User: The target is the small subunit of an actinomycete 3-phenylpropionate/cinnamic acid dioxygenase.

Target sequence: MPLSTADRLAIHELISLHGHLADDRRHDDLAELLTEDAAYDVSDFGLGTVRGLPALTDLFRTAPGDQPRGHHVTNVIVTEEPGLDDVARVRSKGIAVMADGRADTVGYDDEVVRTPAGWRIRRRKVVARS

Starting nanobody, numbered sequentially: QVQLQESGGGLVQAGGSLRLSCAASERTSSIKTVGWFRQAPGREREFLAQIRLSDGKGYYAESVKDRTTISRDNAKNTVYLEMNNLNADDTGIYFCAASKAGIAIFKAQWDYWGQGTQVTVSS

Structure prediction before any mutation:
């Protein structure tokens, strides 16, 4: 079955949720965003791959302090995975805006999956944009 | 205001090692992470490693992780970078940087920068 319009809208909201969780410091709510076995590939930034919800929660929690004032996601493209009804690929851009006005951008390459609780990110690669 | 001072640069023979120091001018609890970068002539600054000051956990760029160690001495407000088996491609200006973030992923998260110390690897 192709992705419905409702599926595509839900995936767009899911991708946007990451910025809200980060900006609101909702470190314990990552299950709303991620699967239990989720993996973040941050090797372009020297951090390797962080696997599992506990390790990812720790990553978000130990990154407090002067975080970006805003985490924004733009340029969201949802692509169907051939032959799979419950998997999609998402490409987007992340923008971090600091309190002093500096900004930085990264790419996100995501695999998202349908769960009983809705769509969730199972794998995310954070792509350096030098 | 935090100032960072690198030391330990200079001329090193190929196959040798470097040990750089990054001393902070004052203790501040707001700094959570210190990292090292380098800049070869004509190239962009390259991330090498960072260390979380609270527990000393180090994170390394894949290209150098097998020959690089980052460590800290919180009593001296100093972070160290050791790199072994140097070659000519390791020549450049080495910078330390500090972040108020627990782990710095975005380039903009590096709040303070040292002036850099030159490392030259002779063949």
């Amino acid at each position: 079955m192709p992705l419905s319009t409702a599926d595509r809208l839900a995936i767009h909201e899911l991708i946007s949720l990451h910025g809200h969780l980060a900006d609101d410091r909702r470190h314990d709510d990552l299950a709303e965003l991620l699967t239990e076995d989720a993996a973040y590939d941050v090797s372009d930034f020297g951090l390797g791959t962080v696997r599992g919800l506990p390790a990812l929660t720790d990553l978000f929690r130990t990154a407090p302090g002067d975080q970006p004032r805003g985490h924004h996601v733009t340029n969201v493209i949802v692509t169907e995975e051939p032959g799979l009804d419950d998997v999609a690929r998402v490409r987007s851009k992340g923008i971090a805006v600091m309190a002093d006005g500096r900004a930085d951008t990264v790419g996100y390459d995501d695999e998202v999956v349908r769960t009983p609780a809705g769509w969730r990110i199972r794998r995310r690669k954070v792509v350096a944009r030098s | 205001q935090v100032q960072l001072q690198e030391s330990g640069g200079g001329l090193v023979q190929a196959g040798g090692s470097l040990r750089l120091s990054c001393a902070a001018s004052e203790r501040t609890s707001s700094i959570k992470t210190v990292g090292w970068f380098r800049q070869a002539p004509g190239r962009e600054r390259e991330f090498l490693a960072q260390i979380r000051l609270s527990d000393g956990k180090g994170y390394y760029a894949e290209s150098v992780k097998d020959r690089t160690t980052i460590s800290r001495d919180n009593a001296k407000n100093t972070v160290y970078l050791e790199m072994n088996n140097l070659n000519a491609d390791d020549t450049g200006i080495y910078f330390c940087a500090a972040s108020k973030a627990g782990i710095a992923i975005f380039k903009a998260q590096w709040d303070y920068w040292g002036q850099g110390t030159q490392v030259t690897v002779s063949s």

Advisor: All structures and binding effects here come from computed models of the complex, not from measurements.

User: In the binder, Lys32 has no steady contact, while Phe106 rests on target Ala96, Asp104 and Val106. Does K32Y/F106N help or harm binding?

Advisor: It harms predicted binding. No reliable pose emerges, and neither substitution can be blamed alone.

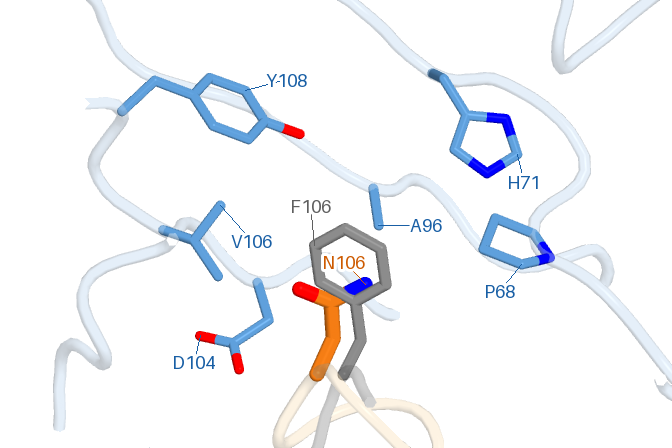
F106N near target Ala96, Asp104 and Val106, with the old side chain gray, the new orange and target residues blue. Each close-up shows one of several predicted models, with close polar atoms joined by dashes; the text counts only contacts that most of the models share.

User: Binder Gly102 shares a backbone hydrogen bond with target Pro64. True or false: G102P/F106L, which also replaces that phenylalanine, costs binding.

Advisor: False; predicted binding is about the same, and the parent stays. The pose is uncertain, so contacts cannot explain this tolerance.

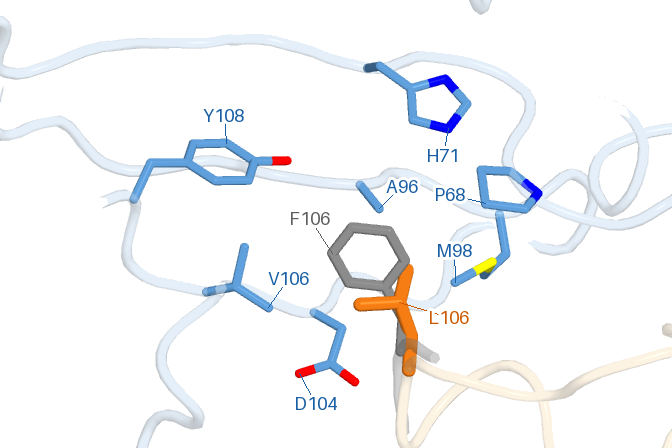
F106L near target Ala96, Asp104 and Val106.

User: Binder Tyr59 touches target Leu47, Ala104 has no steady partner, and Trp110's backbone bonds to target Arg102. Is binding gained or reduced with Y59F/A104V/W110Y?

Advisor: Gained, in the prediction, making this variant the parent. Phe59 covers target Gly46 and Leu47, Val104 grazes target Phe45, and Tyr110 keeps the backbone bond. Binder Gln50 gains a hydrogen bond to target Phe45's backbone, while Ile105 leaves target Leu47. A better fit against this nonpolar loop may explain the gain.

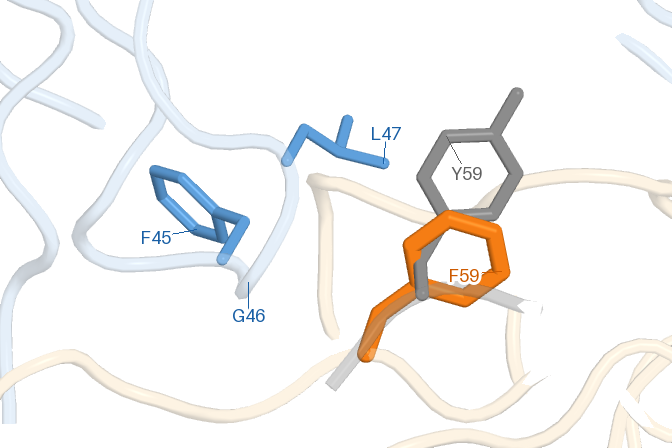
Y59F beside target Phe45, Gly46 and Leu47.

User: Binder Phe59 covers that loop, and the backbones of Lys107 and Tyr110 bond to target Asp104 and Arg102. Does F59R/K107I/Y110F help or harm?

Advisor: It harms predicted binding greatly. No dependable pose results, but charged arginine may suit the nonpolar loop poorly.

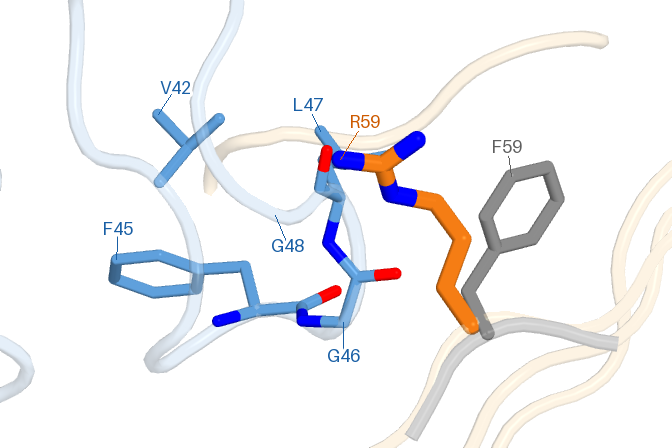
F59R, overlaid on the parent's pose, near target Gly46 and Leu47.

User: Binder Lys32 lacks a steady partner, Ala101 brushes target Pro64, Gly65 and Asp66, and Ile103 touches target Leu47. True or false: K32R/A101V/I103T costs binding.

Advisor: True, predicted binding falls. The placement is unclear, though polar threonine may replace isoleucine's greasy contact poorly.

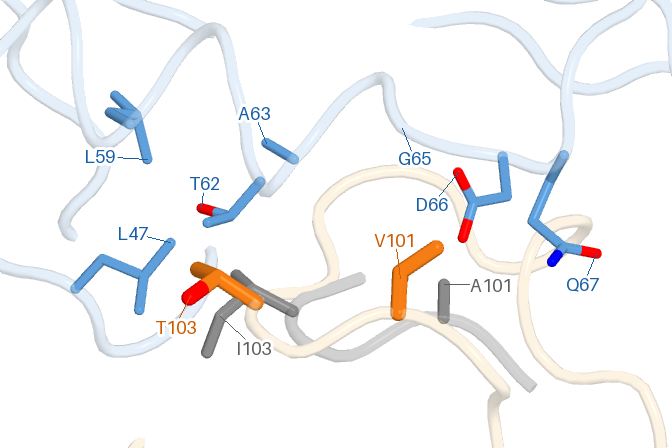
A101V/I103T near target Leu47, Ala63 and Asp66.

User: Is binding gained or reduced with F59M/Y110E, replacing the ring on target Gly46 and Leu47 and the residue bonded to target Arg102?

Advisor: Sharply reduced, by prediction, with no trustworthy pose. Flexible methionine may pack less well than a ring, though the glutamate could equally be responsible.

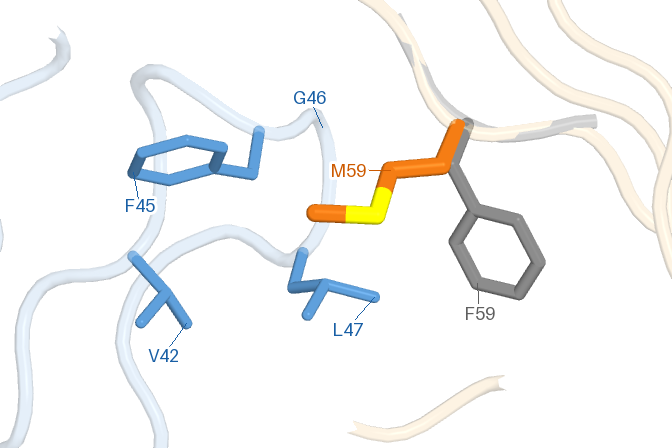
F59M, overlaid on the parent's pose, near target Phe45 and Leu47.

User: Binder Lys107 bonds through its backbone to target Asp104, and Gln109 touches target Pro68 and Met98. Binder Asp111 pairs with target Arg102 but lies near the like-charged target Asp66. Does K107R/Q109E/D111S help or harm?

Advisor: It harms modelled binding. The pose is unresolved, but serine cannot keep the salt bridge, which may contribute.

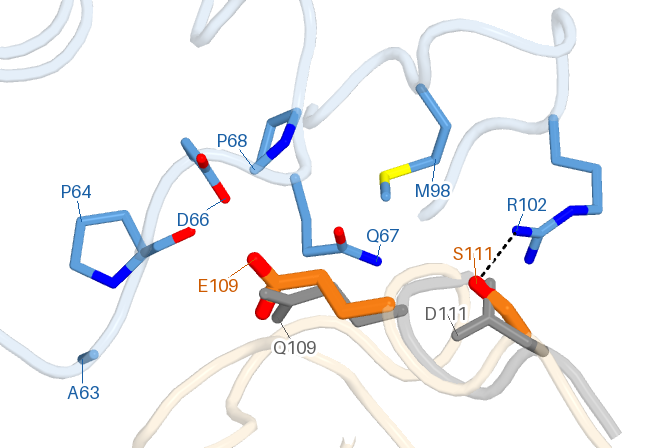
Q109E/D111S near target Asp66, Pro68, Met98 and Arg102.

User: Binder Phe106 lies on target Ala96, Asp104 and Val106, beside Lys107's bond to target Asp104. True or false: F106N/K107W costs binding.

Advisor: False; it gains predicted binding and becomes the parent. Asn106 hydrogen-bonds to target Asp104's backbone and still touches target Val106. Trp107 lies against target Phe45 and Ala128 and bonds to target Arg129's backbone.

Binder Glu44 and Ile103 reach target Ser130 and Ala63, respectively, while Ala108 loses a bond to target Asp104 and Gln109 loses its packing. The large indole and new hydrogen bonds probably outweigh those losses.

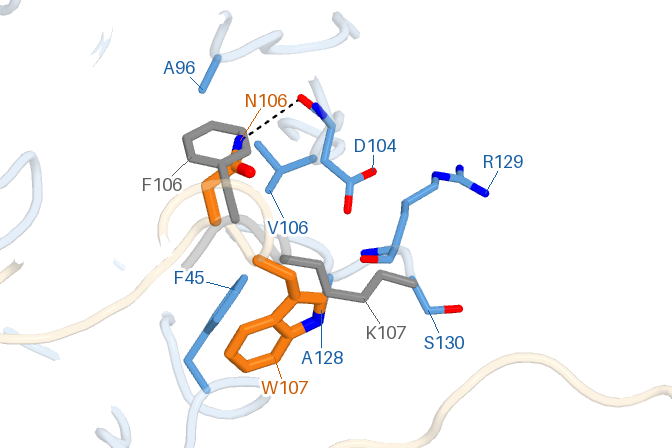
F106N/K107W near target Phe45, Asp104, Ala128 and Arg129.

User: Binder Lys32 still has no steady contact, and Ile103 touches target Leu47 and Ala63. Is binding gained or reduced with K32Y/I103V?

Advisor: Gained, by a large predicted margin, so this is the new parent. Tyr32 settles on target Pro64 and Gly65, and Val103 keeps only target Ala63. Binder Lys100 and Gly102 gain backbone bonds with target Asp66 and Pro64, and Ile105 reaches target Val42, although Glu44's hydrogen bond goes.

The ring and smaller valine may together seat this target loop better. Tyr32 and Asn106 fare worse as a pair in the starting design, so their value apparently depends on the surrounding residues.

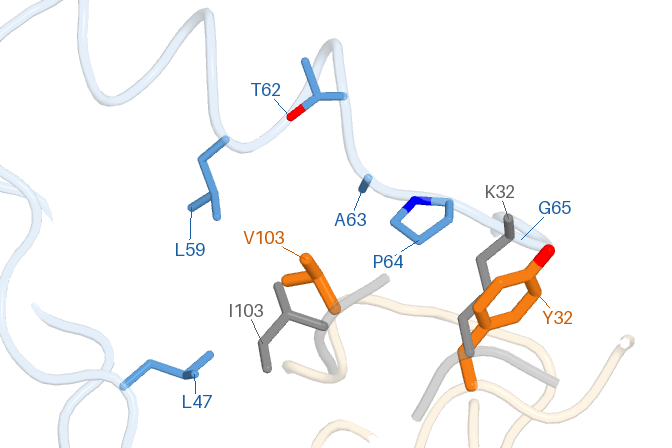
K32Y/I103V near target Ala63, Pro64 and Gly65.

User: Binder Tyr32 sits on target Pro64 and Gly65, and Lys100 holds target Asp66 by a salt bridge and backbone bond. Does Y32W/K100Q help or harm?

Advisor: It harms predicted binding severely. Trp32 shifts to target Ala63, and Gln100 touches target Asp66 without either bond. Binder Gly102, Val103 and Ile105 lose contacts, and Asp111 sits near target Asp66. Added bulk and lost positive charge plausibly unseat the loop.

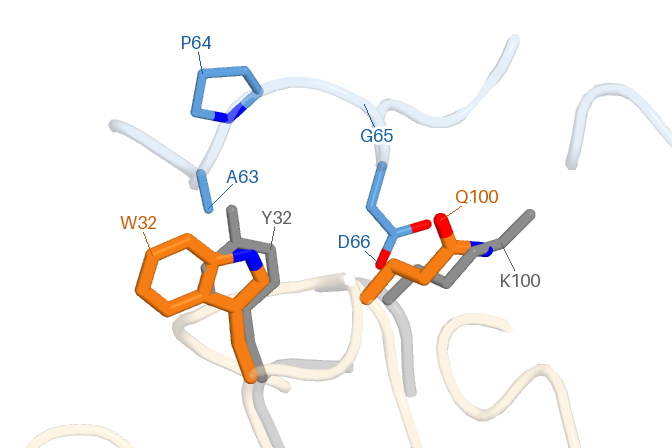
Y32W/K100Q near target Ala63, Pro64 and Asp66.

User: Binder Gln50 and Asn106 hydrogen-bond to the backbones of target Phe45 and Asp104. True or false: Q50L/N106S costs binding.

Advisor: True, much predicted binding is lost, and no clear pose remains. Leucine's side chain cannot hydrogen-bond, and serine may be too short.

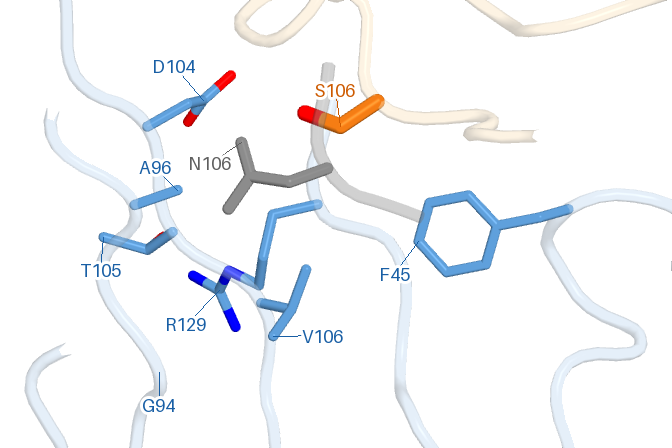
N106S, overlaid on the parent's pose, near target Asp104 and Val106.

User: Binder Tyr32 touches target Pro64 and Gly65, Phe59 target Gly46 and Leu47, and Gln109, once again, target Pro68 and Met98. Is binding gained or reduced with Y32L/F59H/Q109V?

Advisor: Greatly reduced, in the model, which cannot place the binder reliably. Altering several packing sites together may be too disruptive.

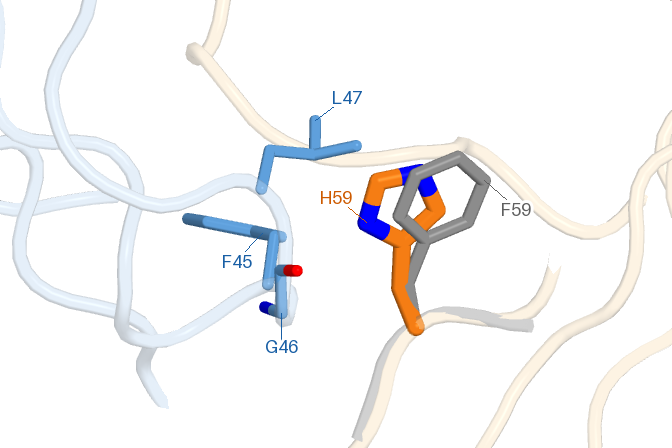
F59H, overlaid on the parent's pose, near target Gly46 and Leu47.

User: Binder Gly102 and Tyr110 bond through their backbones to target Pro64 and Arg102, and Ile105 touches target Val42 and Phe45. Does G102L/I105A/Y110K help or harm?

Advisor: It harms computed binding badly. With the pose unsettled, crowding by leucine, lost isoleucine packing and repulsion between lysine and target Arg102 are only possibilities.

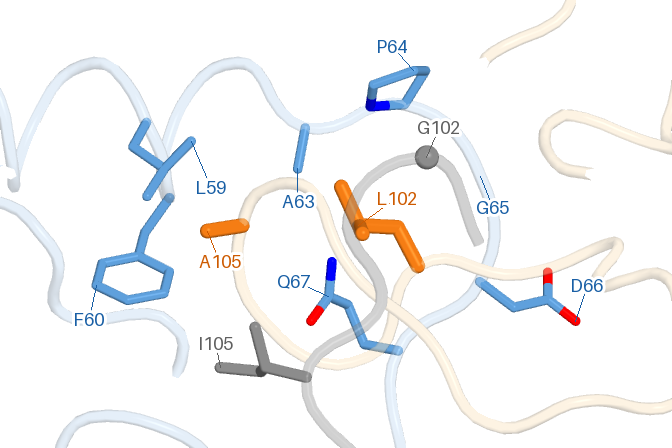
G102L/I105A, overlaid on the parent's pose, near target Ala63 and Pro64.

User: True or false: Y32F/F59L, changing the rings that rest on target Pro64 and Leu47, costs binding.

Advisor: True, predicted binding drops steeply despite the conservative substitutions. No convincing pose shows why; the tyrosine hydroxyl, the Phe59 ring or both may matter.

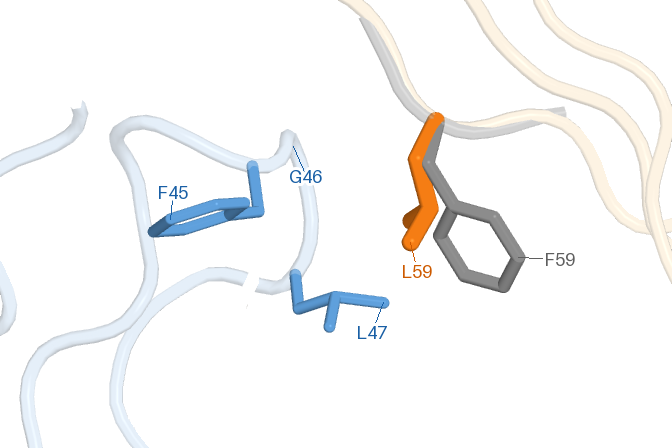
F59L, overlaid on the parent's pose, near target Gly46 and Leu47.

User: Binder Ala108 nestles against target Met98, Ala103 and Asp104, with its backbone bonded to target Arg102, the salt-bridge partner of binder Asp111. Is binding gained or reduced with A108M/D111Q?

Advisor: Heavily reduced, by prediction, leaving no firm pose. Methionine may overfill alanine's space, and neutral glutamine cannot form the salt bridge.

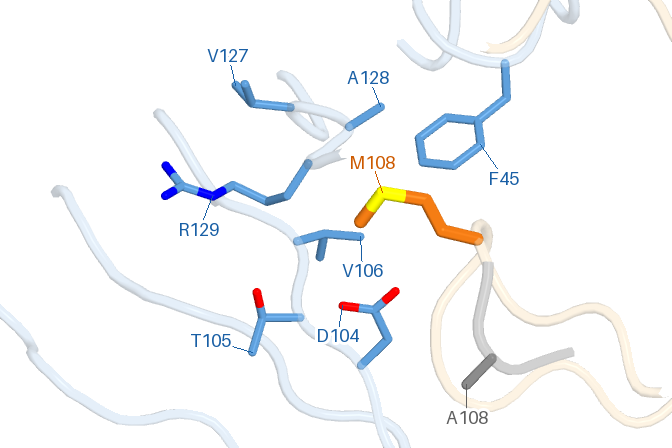
A108M, overlaid on the parent's pose, near target Asp104 and Thr105.

User: Which design is best overall?

Advisor: The one carrying K32Y/Y59F/I103V/A104V/F106N/K107W/W110Y. It is predicted to bind far better than the start, with a confidently modelled interface.

Final sequence: QVQLQESGGGLVQAGGSLRLSCAASERTSSIYTVGWFRQAPGREREFLAQIRLSDGKGFYAESVKDRTTISRDNAKNTVYLEMNNLNADDTGIYFCAASKAGVVINWAQYDYWGQGTQVTVSS

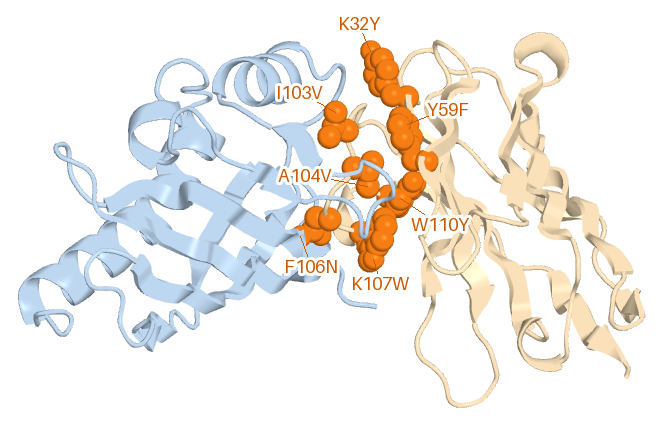
The final complex, with the target pale blue, the binder pale orange and changed side chains as orange spheres.

User: What does this target want from a binder?

Advisor: The predictions favor aromatic rings against its loops: binder Tyr32 on target Pro64 and Gly65, Phe59 on target Gly46 and Leu47, and Trp107 on target Phe45 and Ala128. They also favor amides at binder positions 50 and 106 to bond with the target's backbone, and complementary charges, with Lys100 facing target Asp66 and Asp111 facing target Arg102.

CDR3 carries most of the interface. There, small Gly102 and Ala108 join Tyr110 in making backbone bonds, while Val103 and Ile105 supply nonpolar packing.

The predictions argue against removing the salt bridges, replacing binder Tyr32 or Phe59, charging position 110, or putting long side chains at 102 or 108. Every variant combines substitutions, so each single-position preference remains an inference.